User: What is the target, and where does the binder sit?

Reply: It is an MbtH-like domain-containing protein from Streptomyces, possibly just one domain of it. The binder, a nanobody, covers a patch of strands and loops bearing aromatic and acidic side chains. The structures and all effects on binding are computed predictions, not measurements.

User: Here are the sequences, each numbered sequentially rather than by an antibody scheme.

Target: MKCSARLTNSFAGEWELYVVTDGTSLDWPEHSFERTAPVPTLQERADALALLGYSVADEVAWEWQEIPSGVMDRVELLASVNVQPMGGAA

Starting nanobody: EVQLVESGGGQVETGGSLRLSCQASGSFNRIFKMAWFRQRPGKEREFVATIKAKSGSTTYGSSVKGRFTISRDNAKSTVYLQMNSLKPEDTAVYYCYALLAIEYSWGQGTQVTVSS

The predicted pose of the binder on its target:
């Protein structure tokens, strides 16, 4: 099963993480860091993913892109990484 | 990929109401959240409202809170912006935005004009 995590501060500016699975977006696990700054560290992202039942896949780095929303008071970003279920979760 | 089509814009007097719609073509099932942004004349684009697909949780920009309501209809793959108590400063092009699994999309915008 191939899953990927997304990290974004888009729209309202708060950092959120969600895991894209094969199901609909109603099934995707999500986590809010409840802050606009600073960007979650690698450890904070890993901890959030573990709470959701996932871990970062082998030796891949997060890939970042900028969202061209046009707002001037923050940089809006979307990052992604491959993840896998922990502990035999399907 | 998703395409977004905004509609419902127009001219209305101060104190009036309008309802904007944003219909997504393609799979609405793969949208994490949607939002409305607006660009007022001579100003930068600004956040208006957002709604999460899963929870239905909403967040509003401070200038519209209490007057605007974002909602969605999953069966119609559509997000709405109900705008009440409109003011001349709400005059803008309103854009619908969607954040999906691996991409984002913007609509072409719909003009709202609020006359004195």
């Amino acid at each position: 099963m191939k899953c990927s995590a997304r990290l974004t501060n888009s729209f309202a500016g708060e950092w959120e993480l969600y895991v894209v699975t094969d199901g609909t977006s109603l099934d995707w696990p999500e986590h809010s860091f409840e802050r606009t700054a600073p960007v979650p560290t690698l450890q904070e992202r890993a901890d959030a993913l573990a709470l959701l039942g996932y871990s970062v896949a082998d030796e891949v780095a997060w890939e970042w892109q900028e969202i061209p929303s046009g707002v001037m008071d923050r940089v809006e970003l979307l990052a992604s990484v491959n993840v896998q279920p922990m502990g035999g979760a399907a | 990929e998703v395409q977004l089509v905004e509609s419902g814009g127009g001219q209305v007097e101060t104190g009036g109401s309008l309802r904007l719609s944003c219909q997504a073509s393609g799979s609405f099932n793969r949208i994490f959240k949607m939002a409305w942004f607006r660009q007022r004349p001579g100003k930068e684009r600004e956040f208006v409202a957002t709604i999460k697909a899963k929870s239905g949780s909403t967040t509003y920009g401070s200038s519209v809170k209490g007057r605007f309501t974002i909602s969605r209809d999953n069966a119609k793959s559509t997000v709405y912006l109900q705008m009440n108590s409109l003011k001349p400063e709400d005059t803008a092009v309103y854009y619908c935005y969607a954040l999906l699994a691996i991409e984002y999309s913007w609509g072409q915008g719909t003009q709202v004009t609020v006359s004195s």

Compare each mutant with the reference, meaning the best design so far. The binder's K52, in CDR2, forms salt bridges with target E16 and E30. What would you anticipate from K52L?

Reply: Essentially no change in predicted binding, so K52 stays. Leucine only grazes the glutamates, suggesting those salt bridges add little in the starting design.

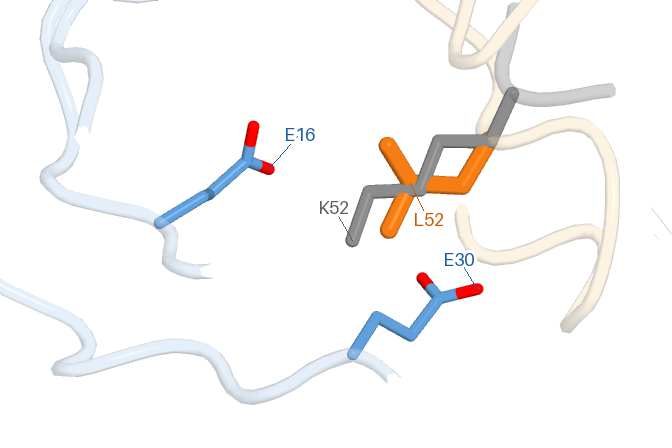
K52L beside target E16 and E30, with the old side chain gray, the new one orange and target residues blue. In every panel, a dashed line is a polar contact in that particular model; the discussion ignores those that don't recur across predictions.

User: F32 in CDR1 rests against target Y18, W28 and E30. Y104 in CDR3 hydrogen-bonds to the target's E66 backbone and touches I67 and P68. Does F32Y+Y104N weaken or strengthen the grip?

Reply: It strengthens the predicted grip, and this mutant becomes the reference. Y32 keeps a ring against target Y18 and adds hydrogen bonds to E16 and E30, while N104 hardly reaches the target. A hydroxyl offered to carboxylates is a plausible reason, though neither edit is tested alone.

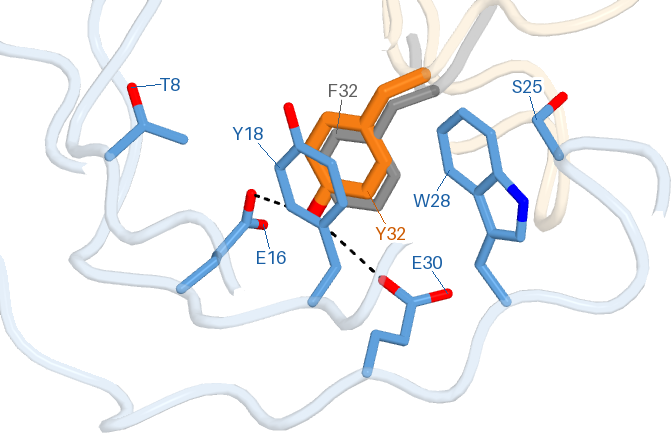
F32Y among target E16, Y18, W28 and E30.

User: R30 in CDR1 lies on target W28 and hydrogen-bonds to the backbone of T21, D22 and G23. Y32 meets target E16, Y18 and E30. Is binding better after R30K+Y32G?

Reply: No, it is predicted to be worse. Lysine keeps arginine's contacts, but glycine abandons tyrosine's, and the binder's K33 loses its salt bridge to target E16. The missing ring is the likelier cause.

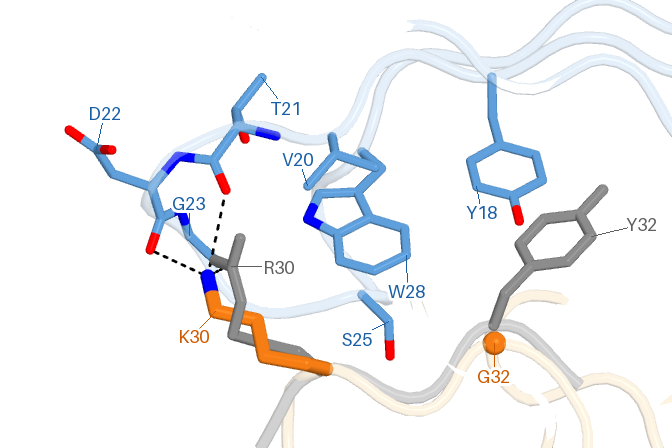
R30K+Y32G near target Y18, T21, D22, G23 and W28.

User: In CDR1, N29 touches target T24 and A35 touches F11. L100 in CDR3 makes a backbone hydrogen bond with target R6. Should N29D+A35F+L100E go into affinity maturation?

Reply: Yes, it is predicted to boost binding and becomes the reference. D29 hydrogen-bonds to target S25, F35 lies against S10, and E100 keeps the R6 bond. Target F11 trades the binder's framework residues F37 and F47 for K52 and S57 in CDR2. The larger F35 may reseat that target loop, but the credit cannot be divided.

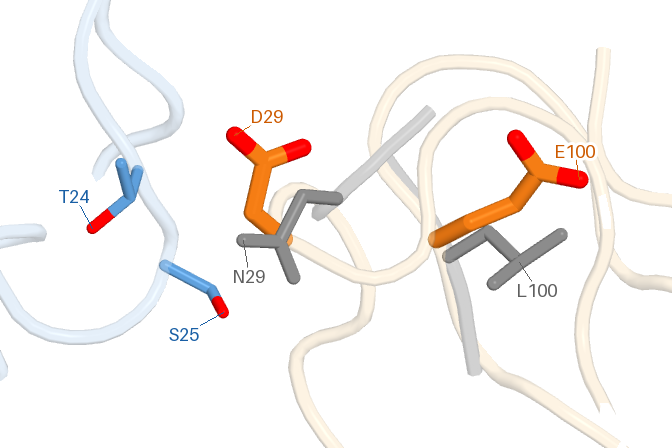
The N29D and L100E edits, with target T24 and S25.

User: K33 in CDR1 hydrogen-bonds to target S10, at both side chain and backbone, and pairs with E16. What do you expect from K33R?

Reply: A decline in predicted binding. Arginine keeps the salt bridge and the S10 side-chain bond and touches F11, but loses the backbone bond. Its broad, flat tip probably fits less well than lysine's compact amine.

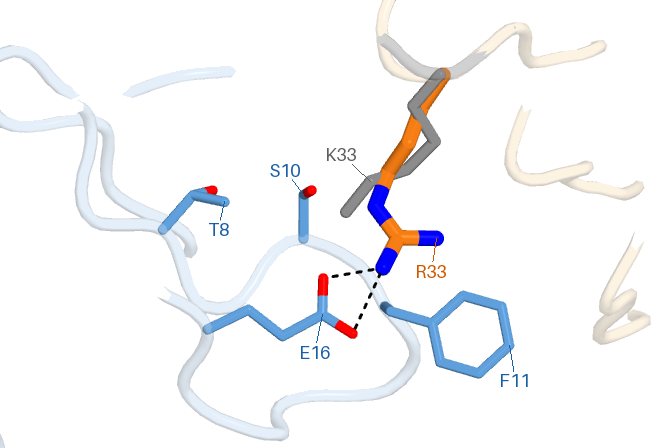
K33R with target S10, F11 and E16.

User: R30 holds the target's T21–G23 backbone, and its neighbour I31 makes a backbone hydrogen bond to target S25. Does R30V+I31L loosen or tighten the hold?

Reply: It loosens it, in the prediction. L31 keeps its bond and V30 still touches target W28, but the bonds to T21–G23 vanish. Valine is short and has no side-chain donor, which probably matters.

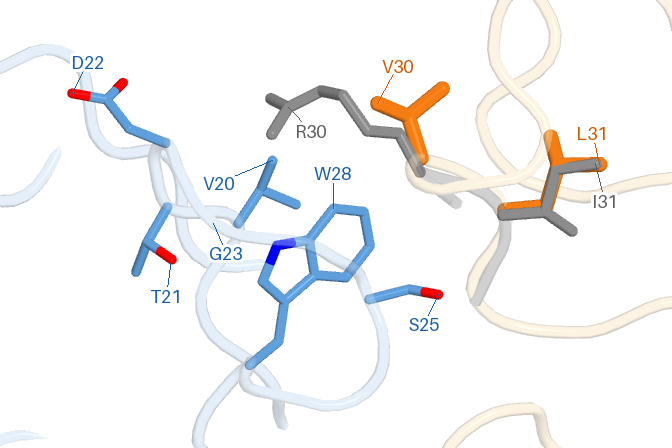
R30V+I31L beside target T21, D22, G23, S25 and W28.

User: A53 in CDR2 just brushes target S25 and L26. Does A53V bind better?

Reply: Not better; predicted binding is about the same, and A53 stays. Valine is equally peripheral, so its extra bulk seems to find nothing to hold.

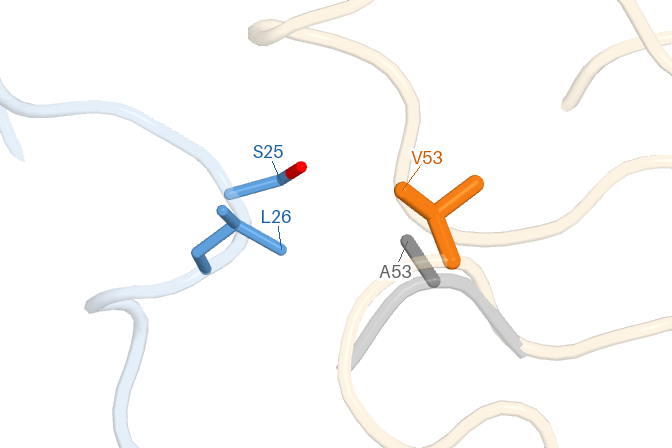
A53V near target S25 and L26.

User: D29 touches target T24 and makes backbone hydrogen bonds with S25. Is D29F worth taking into maturation?

Reply: Yes, it is expected to improve binding, and it becomes the reference. Phenylalanine keeps those contacts and also reaches target L26. Covering that leucine with a nonpolar ring likely explains the gain, and shedding a charge near an acidic loop may help.

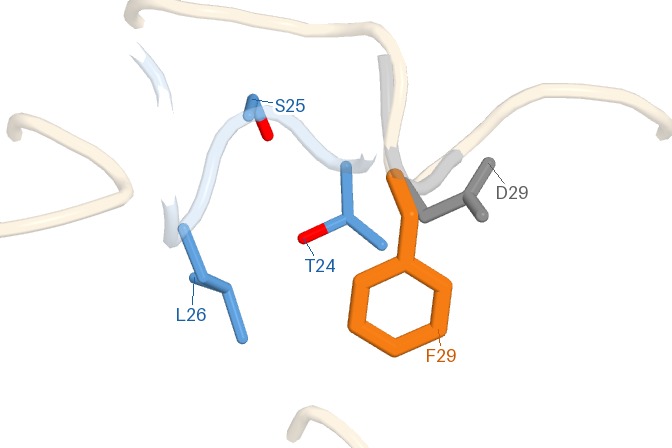
D29F against target T24, S25 and L26.

User: F29 now covers target T24 and L26, while R30 engages T21–G23 and W28. What would F29A+R30K do?

Reply: Predicted binding declines. Alanine loses target L26 and some hydrogen bonding to S25, and lysine misses the T21 backbone. Either loss could contribute.

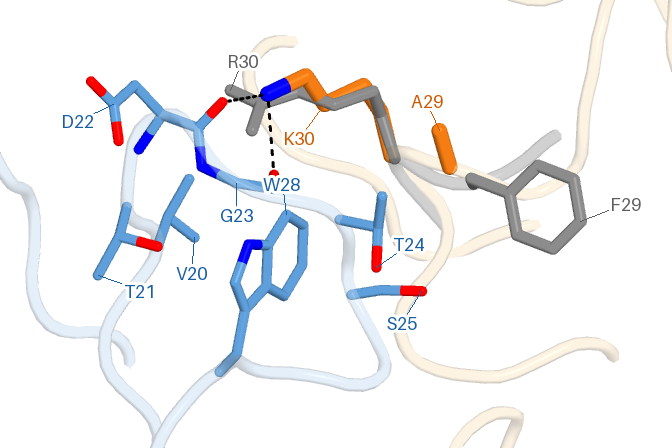
F29A+R30K with target T21, D22, G23, T24, S25 and W28.

User: In CDR2, K52 pairs with target E16, K54 touches L26 and bonds to the W28 backbone, and both K52 and S57 touch F11. Does K52N+K54M+S57Y weaken or strengthen binding?

Reply: It weakens predicted binding greatly. The mutant has no reliable placement on the target, so there are no contacts to interpret. Removing both lysines from an acidic surface while adding bulk beside F11 may be too much.

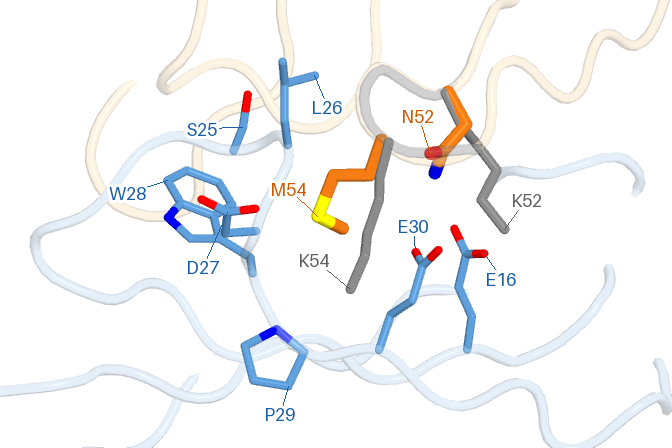
K52N and K54M, laid onto the reference's pose, near target E16, L26, W28 and E30.

User: Y32 bonds to target E16 and E30 and lies against Y18 and W28. F35 rests on target S10. Is binding better with Y32V+F35Y?

Reply: No, the prediction is far worse. Valine still touches Y18 and W28 but cannot bond to the glutamates, Y35 only skims S10, and the binder's framework lets go of target G70. Both edits may disturb the fit.

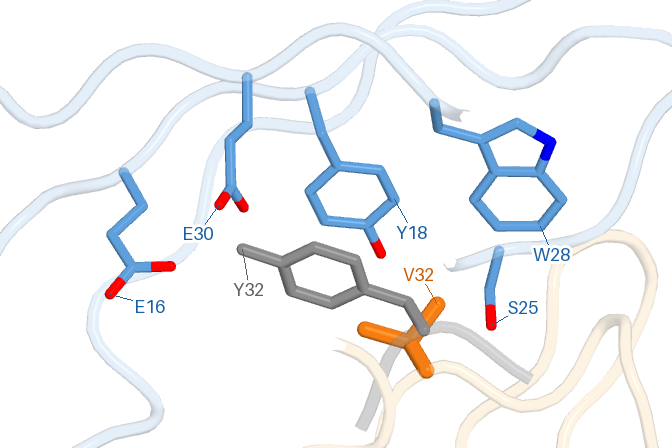
Y32V among target E16, Y18, W28 and E30.

User: Y32 reaches the target's glutamates, K54 holds its W28 backbone, and T59 in CDR2 touches its F11 and A12. Should Y32N+K54L+T59Y go forward?

Reply: No, it is predicted to undermine binding severely. N32 retains only target Y18, L54 touches L26 and E30 but loses the backbone bond, and Y59 keeps threonine's partners. The lost hydrogen bonds and ring are plausible causes.

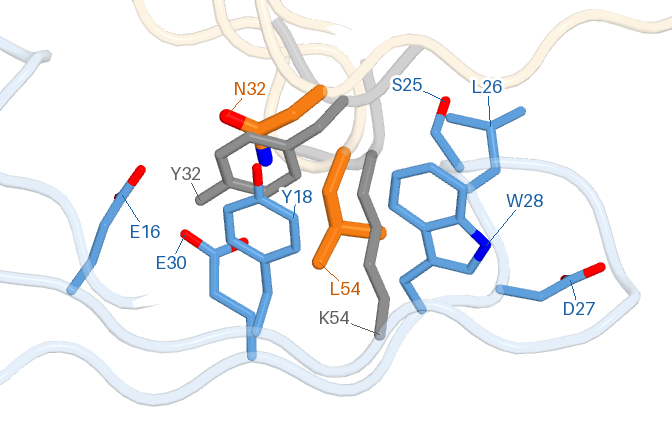
Y32N and K54L with target E16, Y18, L26, W28 and E30.

User: Y32 sits among target E16, Y18, W28 and E30. In CDR2, A53 hardly meets target S25 and L26, and T58 grazes F11. What do you anticipate for Y32K+A53V+T58V?

Reply: A predicted decline. K32 forms a salt bridge with target E30 and touches Y18 and W28, but loses E16. Both valines remain marginal, and A53V was neutral earlier, so a positive charge probably cannot replace the tyrosine.

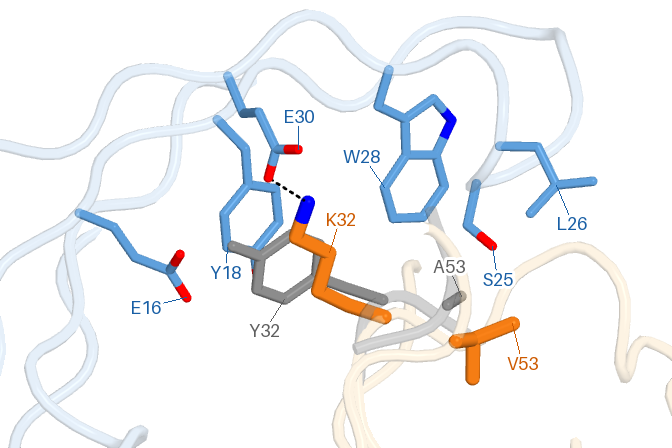
Y32K and A53V near target E16, Y18, L26, W28 and E30.

User: E100 in CDR3 makes only glancing contact with target R6 in this reference. Does E100A weaken or strengthen the grip?

Reply: It weakens the predicted grip sharply. Alanine has no consistent target contact, but so small a change in contacts does not explain the drop. Glutamate might shape CDR3 or attract R6 from a distance.

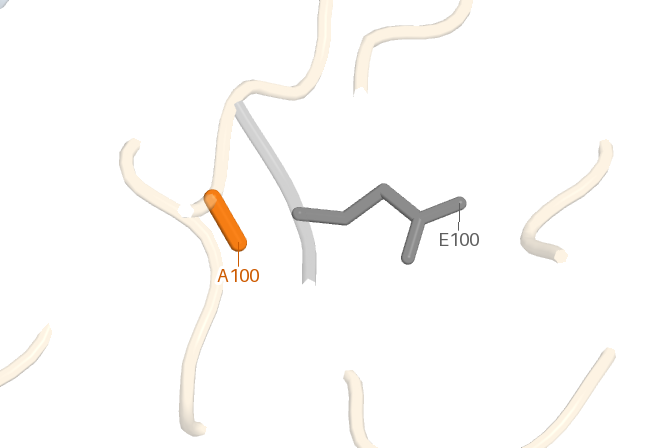
E100A, with the reference laid onto the mutant's pose and no target residue close enough to draw.

User: R30 bonds to the target's T21 and G23 backbone and leans on D22 and W28. Is binding better after R30G?

Reply: No, it is predicted to be worse. Glycine merely brushes target S25 and W28, and the binder's F29 slips off L26. Arginine therefore seems both to hold the target loop and to steady CDR1.

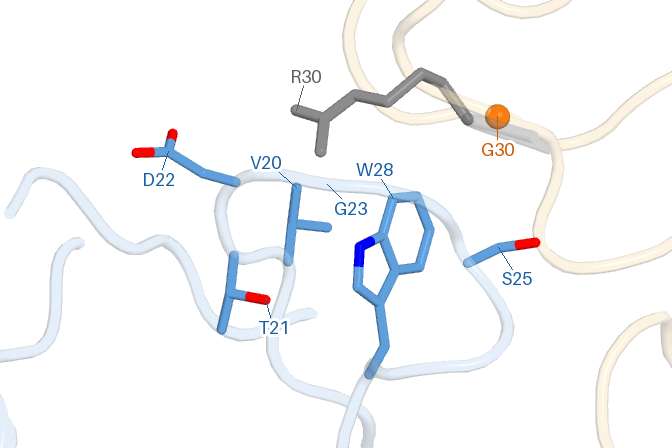
R30G beside target T21, D22, G23, S25 and W28.

User: K33 links target S10 and E16, and K54 meets target L26 and W28. Does K33W+K54V belong in the maturation round?

Reply: No, predicted binding is far poorer, and no trustworthy pose emerges. Tryptophan cannot form lysine's salt bridge and valine cannot donate a side-chain hydrogen bond, so either may be responsible.

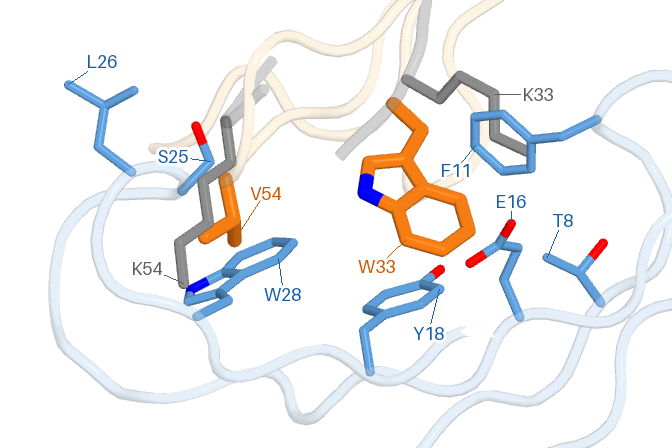
K33W+K54V near target F11, E16, L26 and W28.

User: In CDR2, T50 touches target F11, and A53 lies at the edge of S25 and L26. What outcome would T50Y+A53S have?

Reply: A large decline in predicted binding. Y50 touches target F11 and A12, and S53 stays peripheral, but the binder's F29, Y32 and K33 all lose contacts. The bulky tyrosine may push CDR1 out of place.

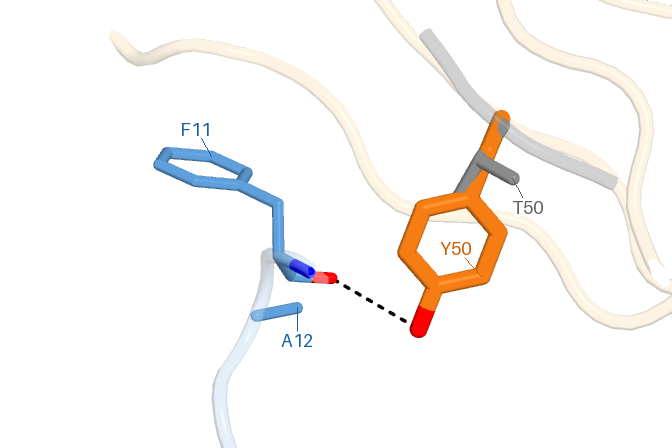
T50Y with target F11 and A12.

User: F35 lies against target S10. Does F35Y alone loosen or tighten the hold?

Reply: It loosens the predicted hold. The hydroxyl bonds to S10's side chain and backbone, yet in CDR3, L99 leaves target I67 and A101 leaves W28. Making room for the hydroxyl may cost more than it returns.

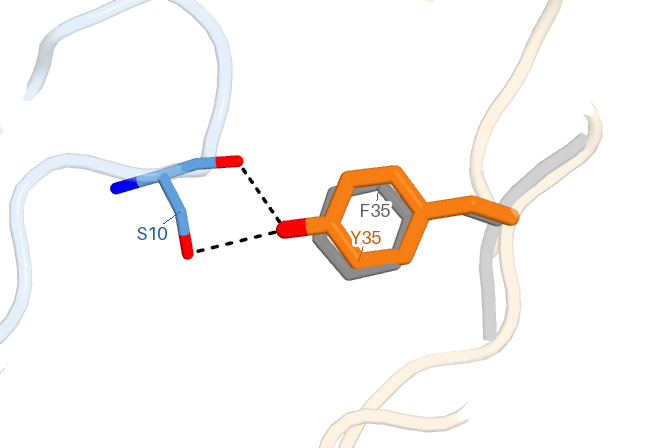
F35Y beside target S10.

User: K52 touches target F11 and forms a salt bridge with E16. Is binding better after K52F?

Reply: No, it is predicted to be far worse. Phenylalanine keeps F11, but both it and the binder's K33 lose their pairing with E16. Since leucine was tolerated in the starting design, charge alone is an incomplete explanation. The ring may crowd the site, or the lysine may matter more in this reference.

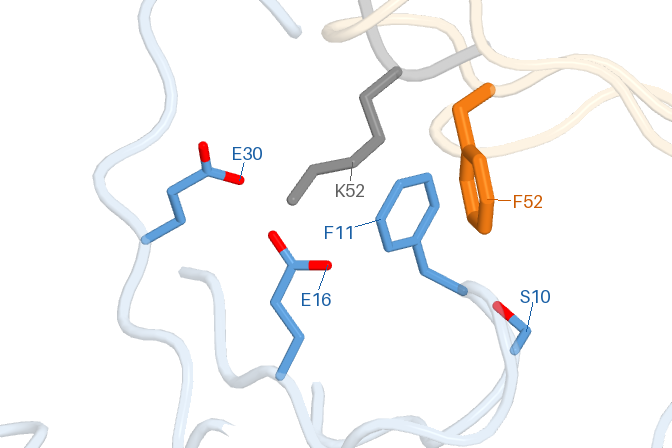
K52F among target S10, F11, E16 and E30.

User: Which design is best overall?

Reply: The reference established by D29F, which differs from the start by N29F+F32Y+A35F+L100E+Y104N. Its predicted binding is far better than the start's, and its interface is modelled with confidence.

Final nanobody: EVQLVESGGGQVETGGSLRLSCQASGSFFRIYKMFWFRQRPGKEREFVATIKAKSGSTTYGSSVKGRFTISRDNAKSTVYLQMNSLKPEDTAVYYCYALEAIENSWGQGTQVTVSS

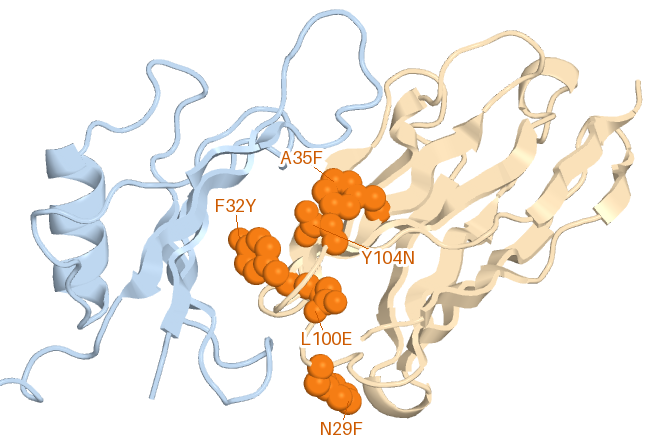
The final complex, with the target pale blue, the binder pale orange and side chains that differ from the start as orange spheres.

User: What does this target want from a binder?

Reply: The predictions favor an interface led by CDR1. Position 29 suits a nonpolar ring over target T24 and L26, and position 30 an arginine reaching the T21–G23 backbone. Position 32 suits tyrosine, with its ring on target Y18 and W28 and its hydroxyl at E16 and E30. Lysine beats arginine at 33, between target S10 and E16, and phenylalanine beats tyrosine at 35.

In CDR2, they favor keeping K52 by target E16 and, less certainly, K54 by the W28 backbone. In CDR3, glutamate is strongly preferred to alanine at 100, though the contacts do not show why. The binder's F37, F47, Y97 and W106 cover the target's P68–G70 loop, but their importance is untested.

The predictions argue against shrinking positions 29, 30 or 32, stripping the lysines together, or placing an aromatic ring at 52 and probably 50. They also warn against accepting a new hydrogen bond or salt bridge that comes at the expense of the surrounding fit.